Biochemist: The site on this Tsukamurella nucleotidyltransferase domain-containing protein mixes an exposed strand edge, hydrophobic patches and charged side chains. How does a small binder satisfy all of them and repay the cost of displacing water?

The target sequence is: MAPGEIIEAIRSAVNQIDGVDAAYIFGSWAARYSGIDGPPPSDIDVLLIGTVERRAASAVSAELTRRLGQDVNTYRVSTQMWESNLPDAFTEDVRAHPLILLLNDFEVAYRDSEVRRIVDESRASSMRIAWKPGPPN

The starting minibinder is: MEEKAYEFLDTLRREFPDYYVEIEYFPNDSVFIMTIEKETASGIIRLGRSALYADSPYVDDIFAGAVKRAKRREAQ

Computed backbone of the complex, before any changes:
């Protein structure tokens, strides 16, 4: 299965999780995908940011492992911890290494270089459409 | 892909009639950025600002999921 197909399968699955605000692939799989040399990854590490319940994360991990034929591990972090100026050691480590964006509902992505880069560098070529609510009836 | 942006905006208008809703399409990056927010007396309430990859075979499902999550936040 091509890496892009793996990413899209994971994105589709995490998209269904109640309470997720953002999600990333991290760890060695993300590093290899980003071009950083190292051993082939043995598993796929998925960060779920928000108020995700442990059972929901475990169910998605199990389903993706069966579907992809490769171990998928899910990790849960609160949005508060992820955005903290004083994160725990796990969060600090994850943020310091390559990430693959799966979803982000709150522009936590202004801390994500990819989405910020797109907005900052490509706006002149974008198409923007919007609707503003009218006065109350 | 421009058609899809209008379809997405139509859905956002129907689902969030009291909110400012926006779709910005970046063709060179193959991404939509969707925004759902409203200004209140105490500041801006944002239900979501999400990136959607236009070339994903799951983009419609991913959009629907983002809408569902925003609806849940609206109810809270």
């Amino acid at each position: 299965m091509a890496p892009g197909e793996i990413i899209e399968a994971i994105r589709s699955a995490v998209n269904q999780i109640d309470g997720v605000d953002a999600a990333y692939i991290f760890g060695s799989w993300a590093a290899r995908y980003s071009g950083i040399d190292g051993p082939p990854p043995s598993d796929i590490d998925v960060l779920l940011i928000g108020t995700v319940e442990r059972r929901a994360a475990s169910a998605v991990s199990a389903e993706l492992t069966r579907r992809l034929g490769q171990d998928v591990n899910t990790y849960r972090v609160s949005t508060q911890m992820w955005e903290s100026n004083l994160p725990d050691a796990f969060t600090e480590d994850v943020r310091a290494h390559p990430l693959i964006l799966l979803l982000n509902d709150f522009e936590v992505a202004y801390r994500d270089s990819e989405v910020r880069r797109i907005v900052d560098e490509s706006r002149a070529s974008s198409m923007r459409i919007a609707w503003k609510p009218g006065p109350p009836n | 892909m421009e058609e899809k942006a209008y379809e997405f905006l139509d859905t956002l208008r129907r689902e969030f009639p009291d909110y400012y809703v926006e779709i910005e399409y970046f063709p060179n990056d193959s991404v939509f950025i969707m925004t759902i927010e409203k200004e209140t007396a105490s500041g801006i309430i944002r239900l979501g600002r999400s990136a959607l990859y236009a070339d994903s075979p799951y983009v419609d499902d991913i959009f629907a999921g983002a809408v569902k999550r925003a609806k849940r936040r609206e109810a809270q």

Structural biologist: The structures and binding effects here all come from computation, with none measured at the bench. The binder's first strand pairs with target M127 to W131, with its first helix alongside. Its second strand meets target I118, its third runs past D105 and E107, and its second helix reaches N15, D21 and D105. Each step adds a mutation to the template, the best design so far, and only an improvement is carried forward.

Biochemist: What does F16Y do, in a binder loop?

Structural biologist: The modelled interface deteriorates sharply. F16 has no stable contact, and tyrosine only grazes target W131. Meanwhile binder L9 and Y20 lose target A130, and Y6 loses M127. The added hydroxyl may disturb how the first helix sits against the strand.

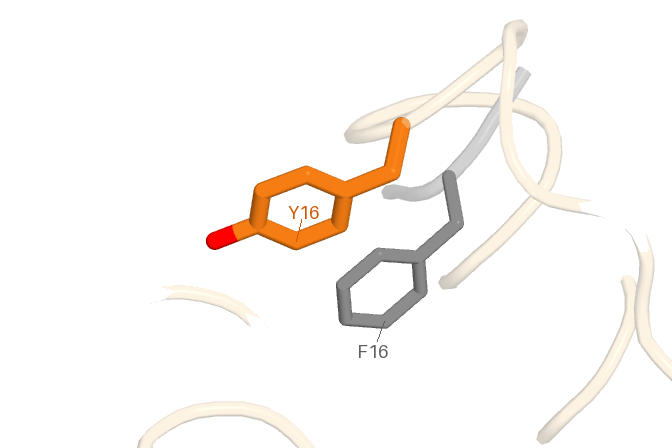
F16Y is shown with the old side chain gray and the new one orange; target residues, blue in these close-ups, are too distant to appear. The close-ups each come from a single predicted structure, whose polar contacts are dashed; the text follows the consensus of the predictions, so the two can differ.

Biochemist: And V21R, in the first strand?

Structural biologist: It is predicted to be damaging. Arginine keeps valine's backbone hydrogen bonding and packing with target W131, so the contacts do not explain it. Possibly a compact, β-branched hydrophobe supports the strand better than a charged side chain.

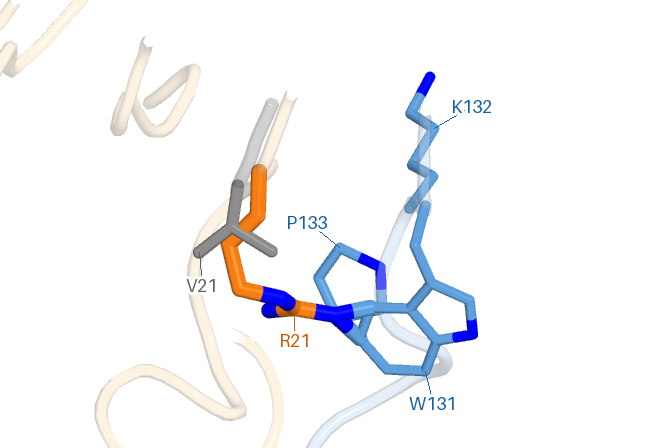
V21R is shown with target W131, K132 and P133.

Biochemist: What about its neighbour, with Y20D?

Structural biologist: That is predicted to be severely damaging, and the binder cannot be placed reliably. The tyrosine ring lies against target A130 and K132. Aspartate could in principle attract that lysine, but probably cannot replace such a broad packing surface.

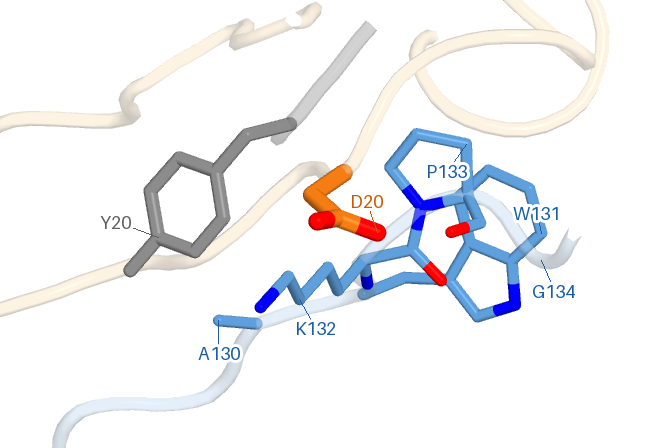
Y20D is overlaid on the template's pose, near target A130 to G134.

Biochemist: How does G65Y fare in the second helix?

Structural biologist: The modelled interface deteriorates drastically, leaving no trustworthy binding arrangement. Glycine just brushes target N15. I infer that the helix approaches too closely here to accommodate an aromatic ring.

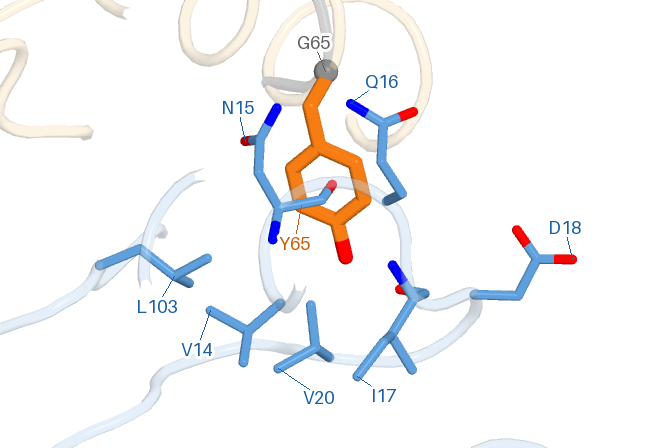
G65Y is overlaid on the template's pose, near target V14 to D18, V20 and L103.

Biochemist: Back in the first strand, what follows from E24L?

Structural biologist: The modelled interface deteriorates. Glutamate forms salt bridges with target R123 and R128 and a hydrogen bond to S126. Leucine retains only the packing against R128, which suggests that this basic patch needs a complementary charge.

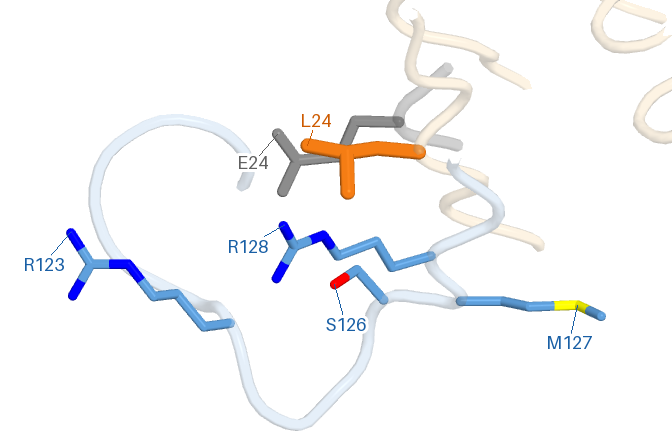
E24L is shown with target R123, S126, M127 and R128.

Biochemist: What happens with R73H, near the binder's C-terminus?

Structural biologist: Heavy damage is predicted. Arginine forms salt bridges with target D21 and D105, hydrogen-bonds to the V20 backbone and rests against F106. Histidine, shorter and mostly neutral, merely skims the aspartates, apparently lacking both the reach and the charge.

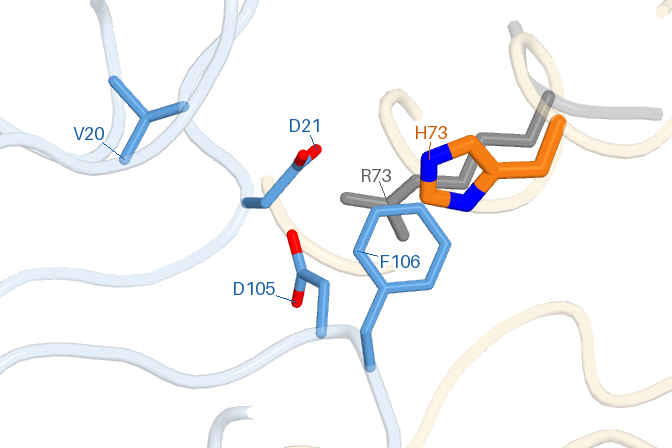
R73H is shown with target V20, D21, D105 and F106.

Biochemist: And I33F, in the second strand?

Structural biologist: It is predicted to be tolerated, with no clear change, so the template keeps isoleucine. Phenylalanine turns a glancing contact with target V115 and V119 into real packing. However, binder D29 now sits near the like-charged target E114, which may offset the gain.

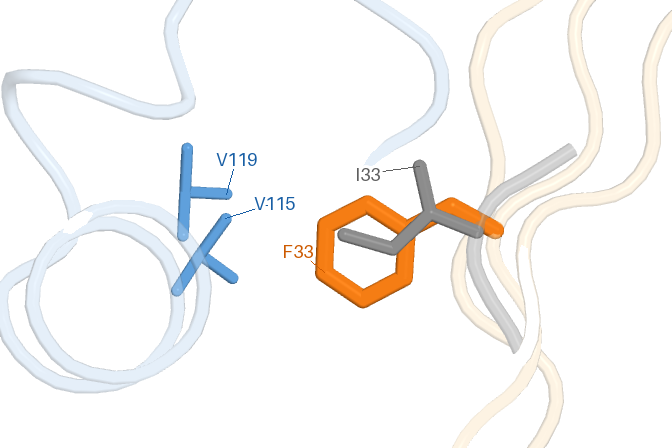
I33F is shown with target V115 and V119.

Biochemist: What does V21D do?

Structural biologist: The modelled interface deteriorates greatly, more than with arginine. The backbone pairing and packing with target W131 again persist, though binder Y6 loses target M127. Both charged replacements fare poorly, and aspartate's low propensity for strands may add to the cost.

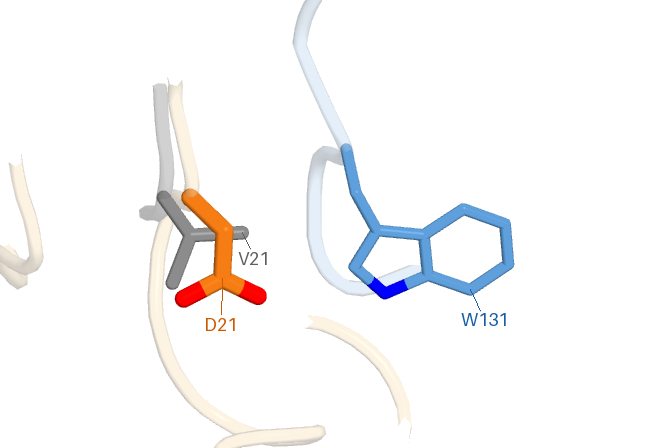
V21D is shown with target W131.

Biochemist: What about D29N, in the loop after that strand?

Structural biologist: The prediction is that it is damaging. Asparagine still touches target I118 but gives up aspartate's salt bridge with R117 and hydrogen bond to S122. Binder E24 also loses its bridge to target R123. The shapes are so similar that charge is the likely difference.

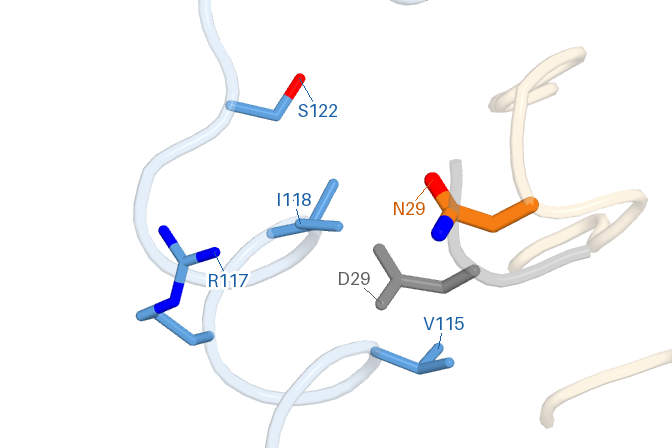
D29N is shown with target V115, R117, I118 and S122.

Biochemist: And swapping isomers, with I23L?

Structural biologist: Here the modelled interface deteriorates. Backbone hydrogen bonding to target I129 survives, but side-chain packing against it disappears. Leucine branches farther from the backbone, presumably moving its bulk away from where I129 can meet it.

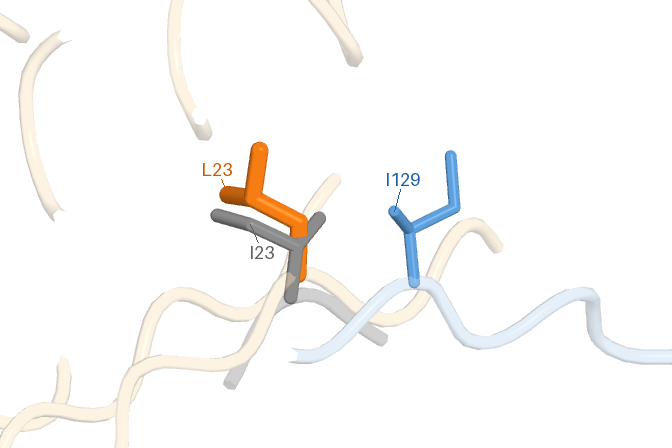
I23L is shown with target I129.

Biochemist: How does P57A turn out, in the loop before the second helix?

Structural biologist: It is predicted to be highly damaging, with no dependable placement of the binder. Proline makes no persistent target contact in this template, so lost contacts offer no explanation. Its ring restricts the backbone and may hold the loop in shape.

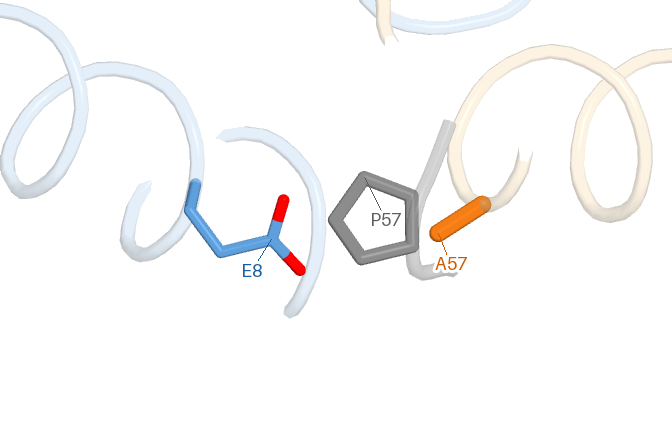
P57A is shown with target E8.

Biochemist: What comes of Y19L, just before the first strand?

Structural biologist: The modelled interface deteriorates. Tyrosine lightly touches target W131 and P133, whereas leucine holds no lasting contact. Distant contacts also rearrange, with binder Y53 moving from target R11 to R111. Perhaps the aromatic ring helps set the binder's orientation.

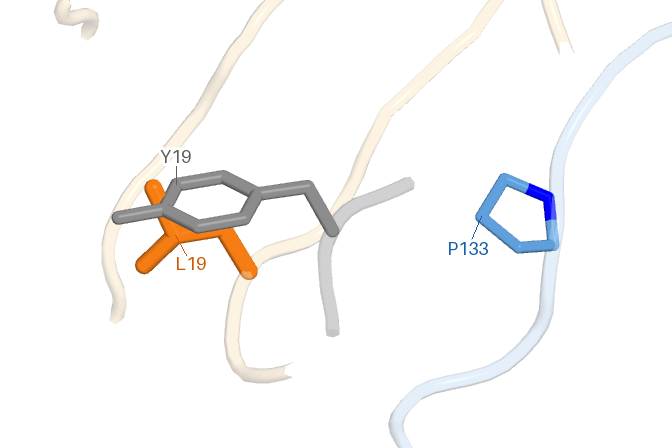
Y19L is shown with target P133.

Biochemist: And F8Y, in the first helix?

Structural biologist: It is predicted to be advantageous and joins the template. Neither ring makes a stable target contact, and binder Y6 even loses target M127, so the contacts leave the gain unexplained. An effect within the binder's own fold is plausible.

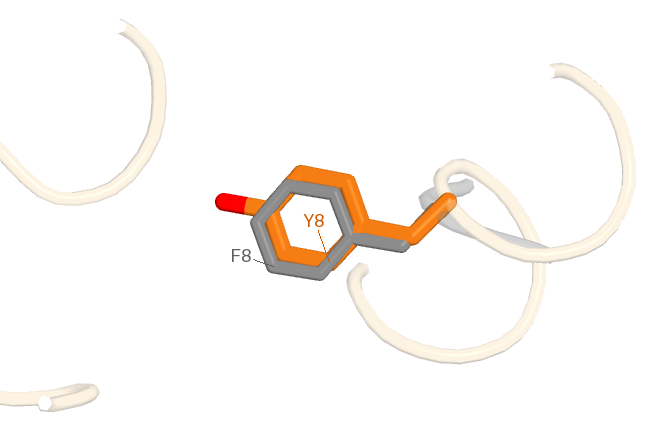
F8Y is shown with no target residue near enough to draw.

Biochemist: What does R69Y do in the second helix?

Structural biologist: The modelled interface deteriorates profoundly, and the binder's position becomes uncertain. Arginine hydrogen-bonds to the side chain and backbone of target N15, lies against V20 and L103, and forms a salt bridge with D105. A rigid, neutral ring probably cannot serve all those partners.

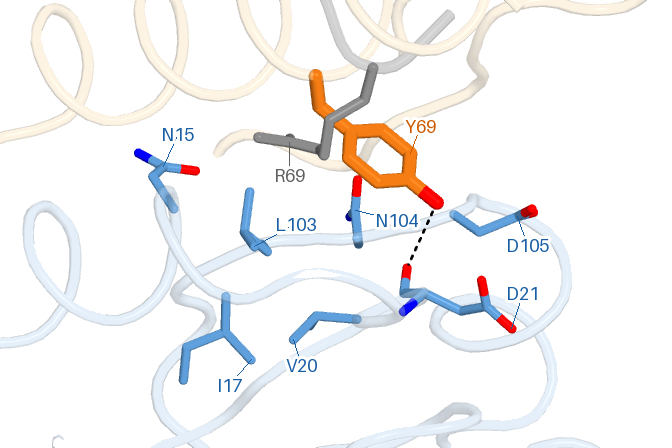
R69Y is shown with target residues including N15, V20, L103 and D105.

Biochemist: What about Y58N, beside the loop proline?

Structural biologist: The modelled interface improves, and the template takes this mutation. Tyrosine lies against target E8 and S12 and hydrogen-bonds to R67; asparagine replaces all that with a hydrogen bond to S12. Elsewhere, binder Y6 regains target M127 and binder R49 settles against target E107. A small polar residue may let the binder seat better on this polar surface.

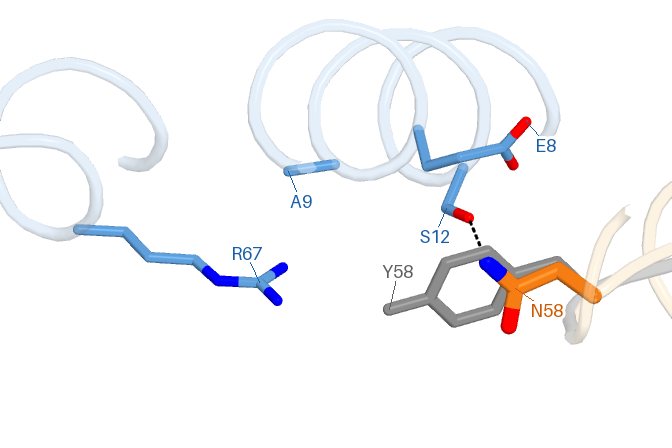
Y58N is shown with target E8, A9, S12 and R67.

Biochemist: And Y53F, in the third strand?

Structural biologist: That is predicted to be advantageous, so it enters the template. Both rings lie against target R11 and L101. The starting design's hydrogen bond from Y53 to target E114 is already absent, so removing the hydroxyl may spare the cost of burying an unpartnered polar group. The contacts alone do not show why it helps.

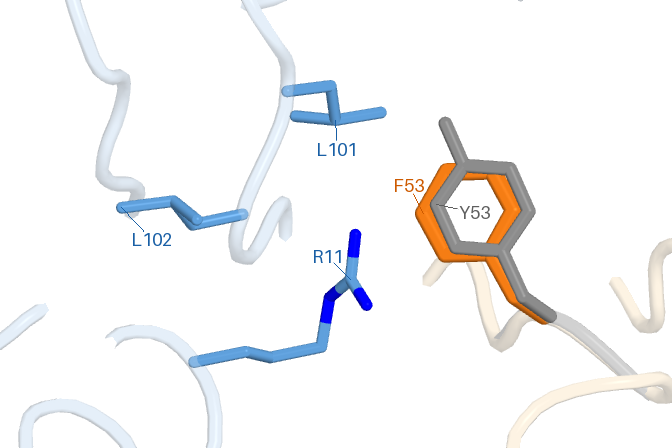
Y53F is shown with target R11, L101 and L102.

Biochemist: What does the same exchange do as Y19F?

Structural biologist: It is predicted to be tolerated, essentially neutral, and tyrosine stays. Phenylalanine keeps the faint contact with target W131 and P133. Taken with the leucine result, this suggests that the ring matters and the hydroxyl is dispensable.

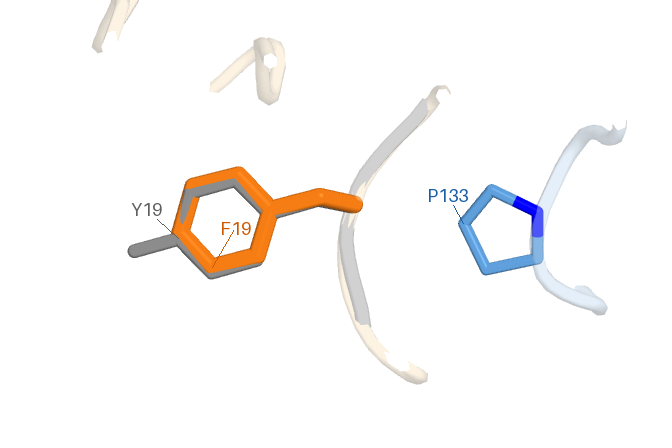
Y19F is shown with target P133.

Biochemist: How does R73I fare?

Structural biologist: The modelled interface deteriorates severely. Isoleucine keeps none of arginine's contacts with target V20, D21, D105 and F106. Binder R49 also loses its backbone pairing with target D105 and its salt bridge with E107. A short hydrophobe seems a poor partner for this acidic patch.

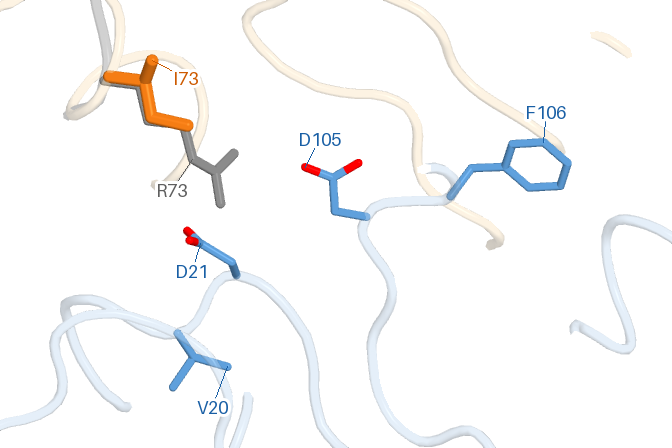
R73I is shown with target V20, D21, D105 and F106.

Biochemist: And R73K?

Structural biologist: It too is predicted to be very damaging. Lysine preserves the salt bridges with target D21 and D105, but loses the hydrogen bond to the V20 backbone and the packing against D105 and F106. Charge alone appears insufficient. Arginine's flat guanidinium group, able to pack while donating hydrogen bonds in several directions, would explain why histidine, isoleucine and lysine all fall short.

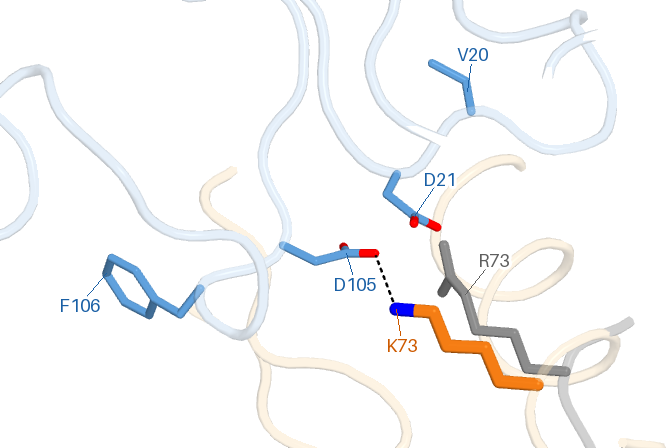
R73K is shown with target V20, D21, D105 and F106.

Biochemist: Which design comes out best overall?

Structural biologist: The one carrying F8Y+Y53F+Y58N. Its modelled interface is greatly improved over the start and is predicted with confidence.

Its sequence is: MEEKAYEYLDTLRREFPDYYVEIEYFPNDSVFIMTIEKETASGIIRLGRSALFADSPNVDDIFAGAVKRAKRREAQ

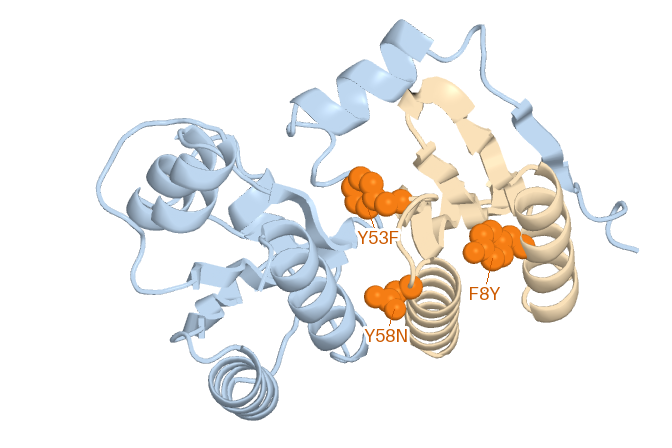
The final complex has the target in pale blue, the binder in pale orange and the side chains that differ from the start as orange spheres.

Biochemist: So what does this target want from a binder?

Structural biologist: The predictions favor a strand paired with target M127, I129 and W131, carrying an aromatic ring at binder position 20, valine at 21 and isoleucine at 23. They favor carboxylates at binder 24 and 29, facing the region around target S122, R123 and S126. Arginines at binder 69 and 73 combine salt bridges, backbone hydrogen bonds and packing around target N15, V20, D21 and D105.

Phenylalanine is preferred at binder 53, against target R11 and L101, and a small polar side chain at 58, beside target S12. Among binder positions with little direct contact, the predictions favor tyrosine at 8, phenylalanine at 16, an aromatic ring at 19, proline at 57 and glycine at 65, while extra bulk at 33 brings no clear benefit.

They argue against charge at binder 20 or 21, a large ring at 65, neutralizing either carboxylate and replacing either arginine. Even changes that look conservative, such as isoleucine to leucine or arginine to lysine, can cost the modelled interface the shape it needs.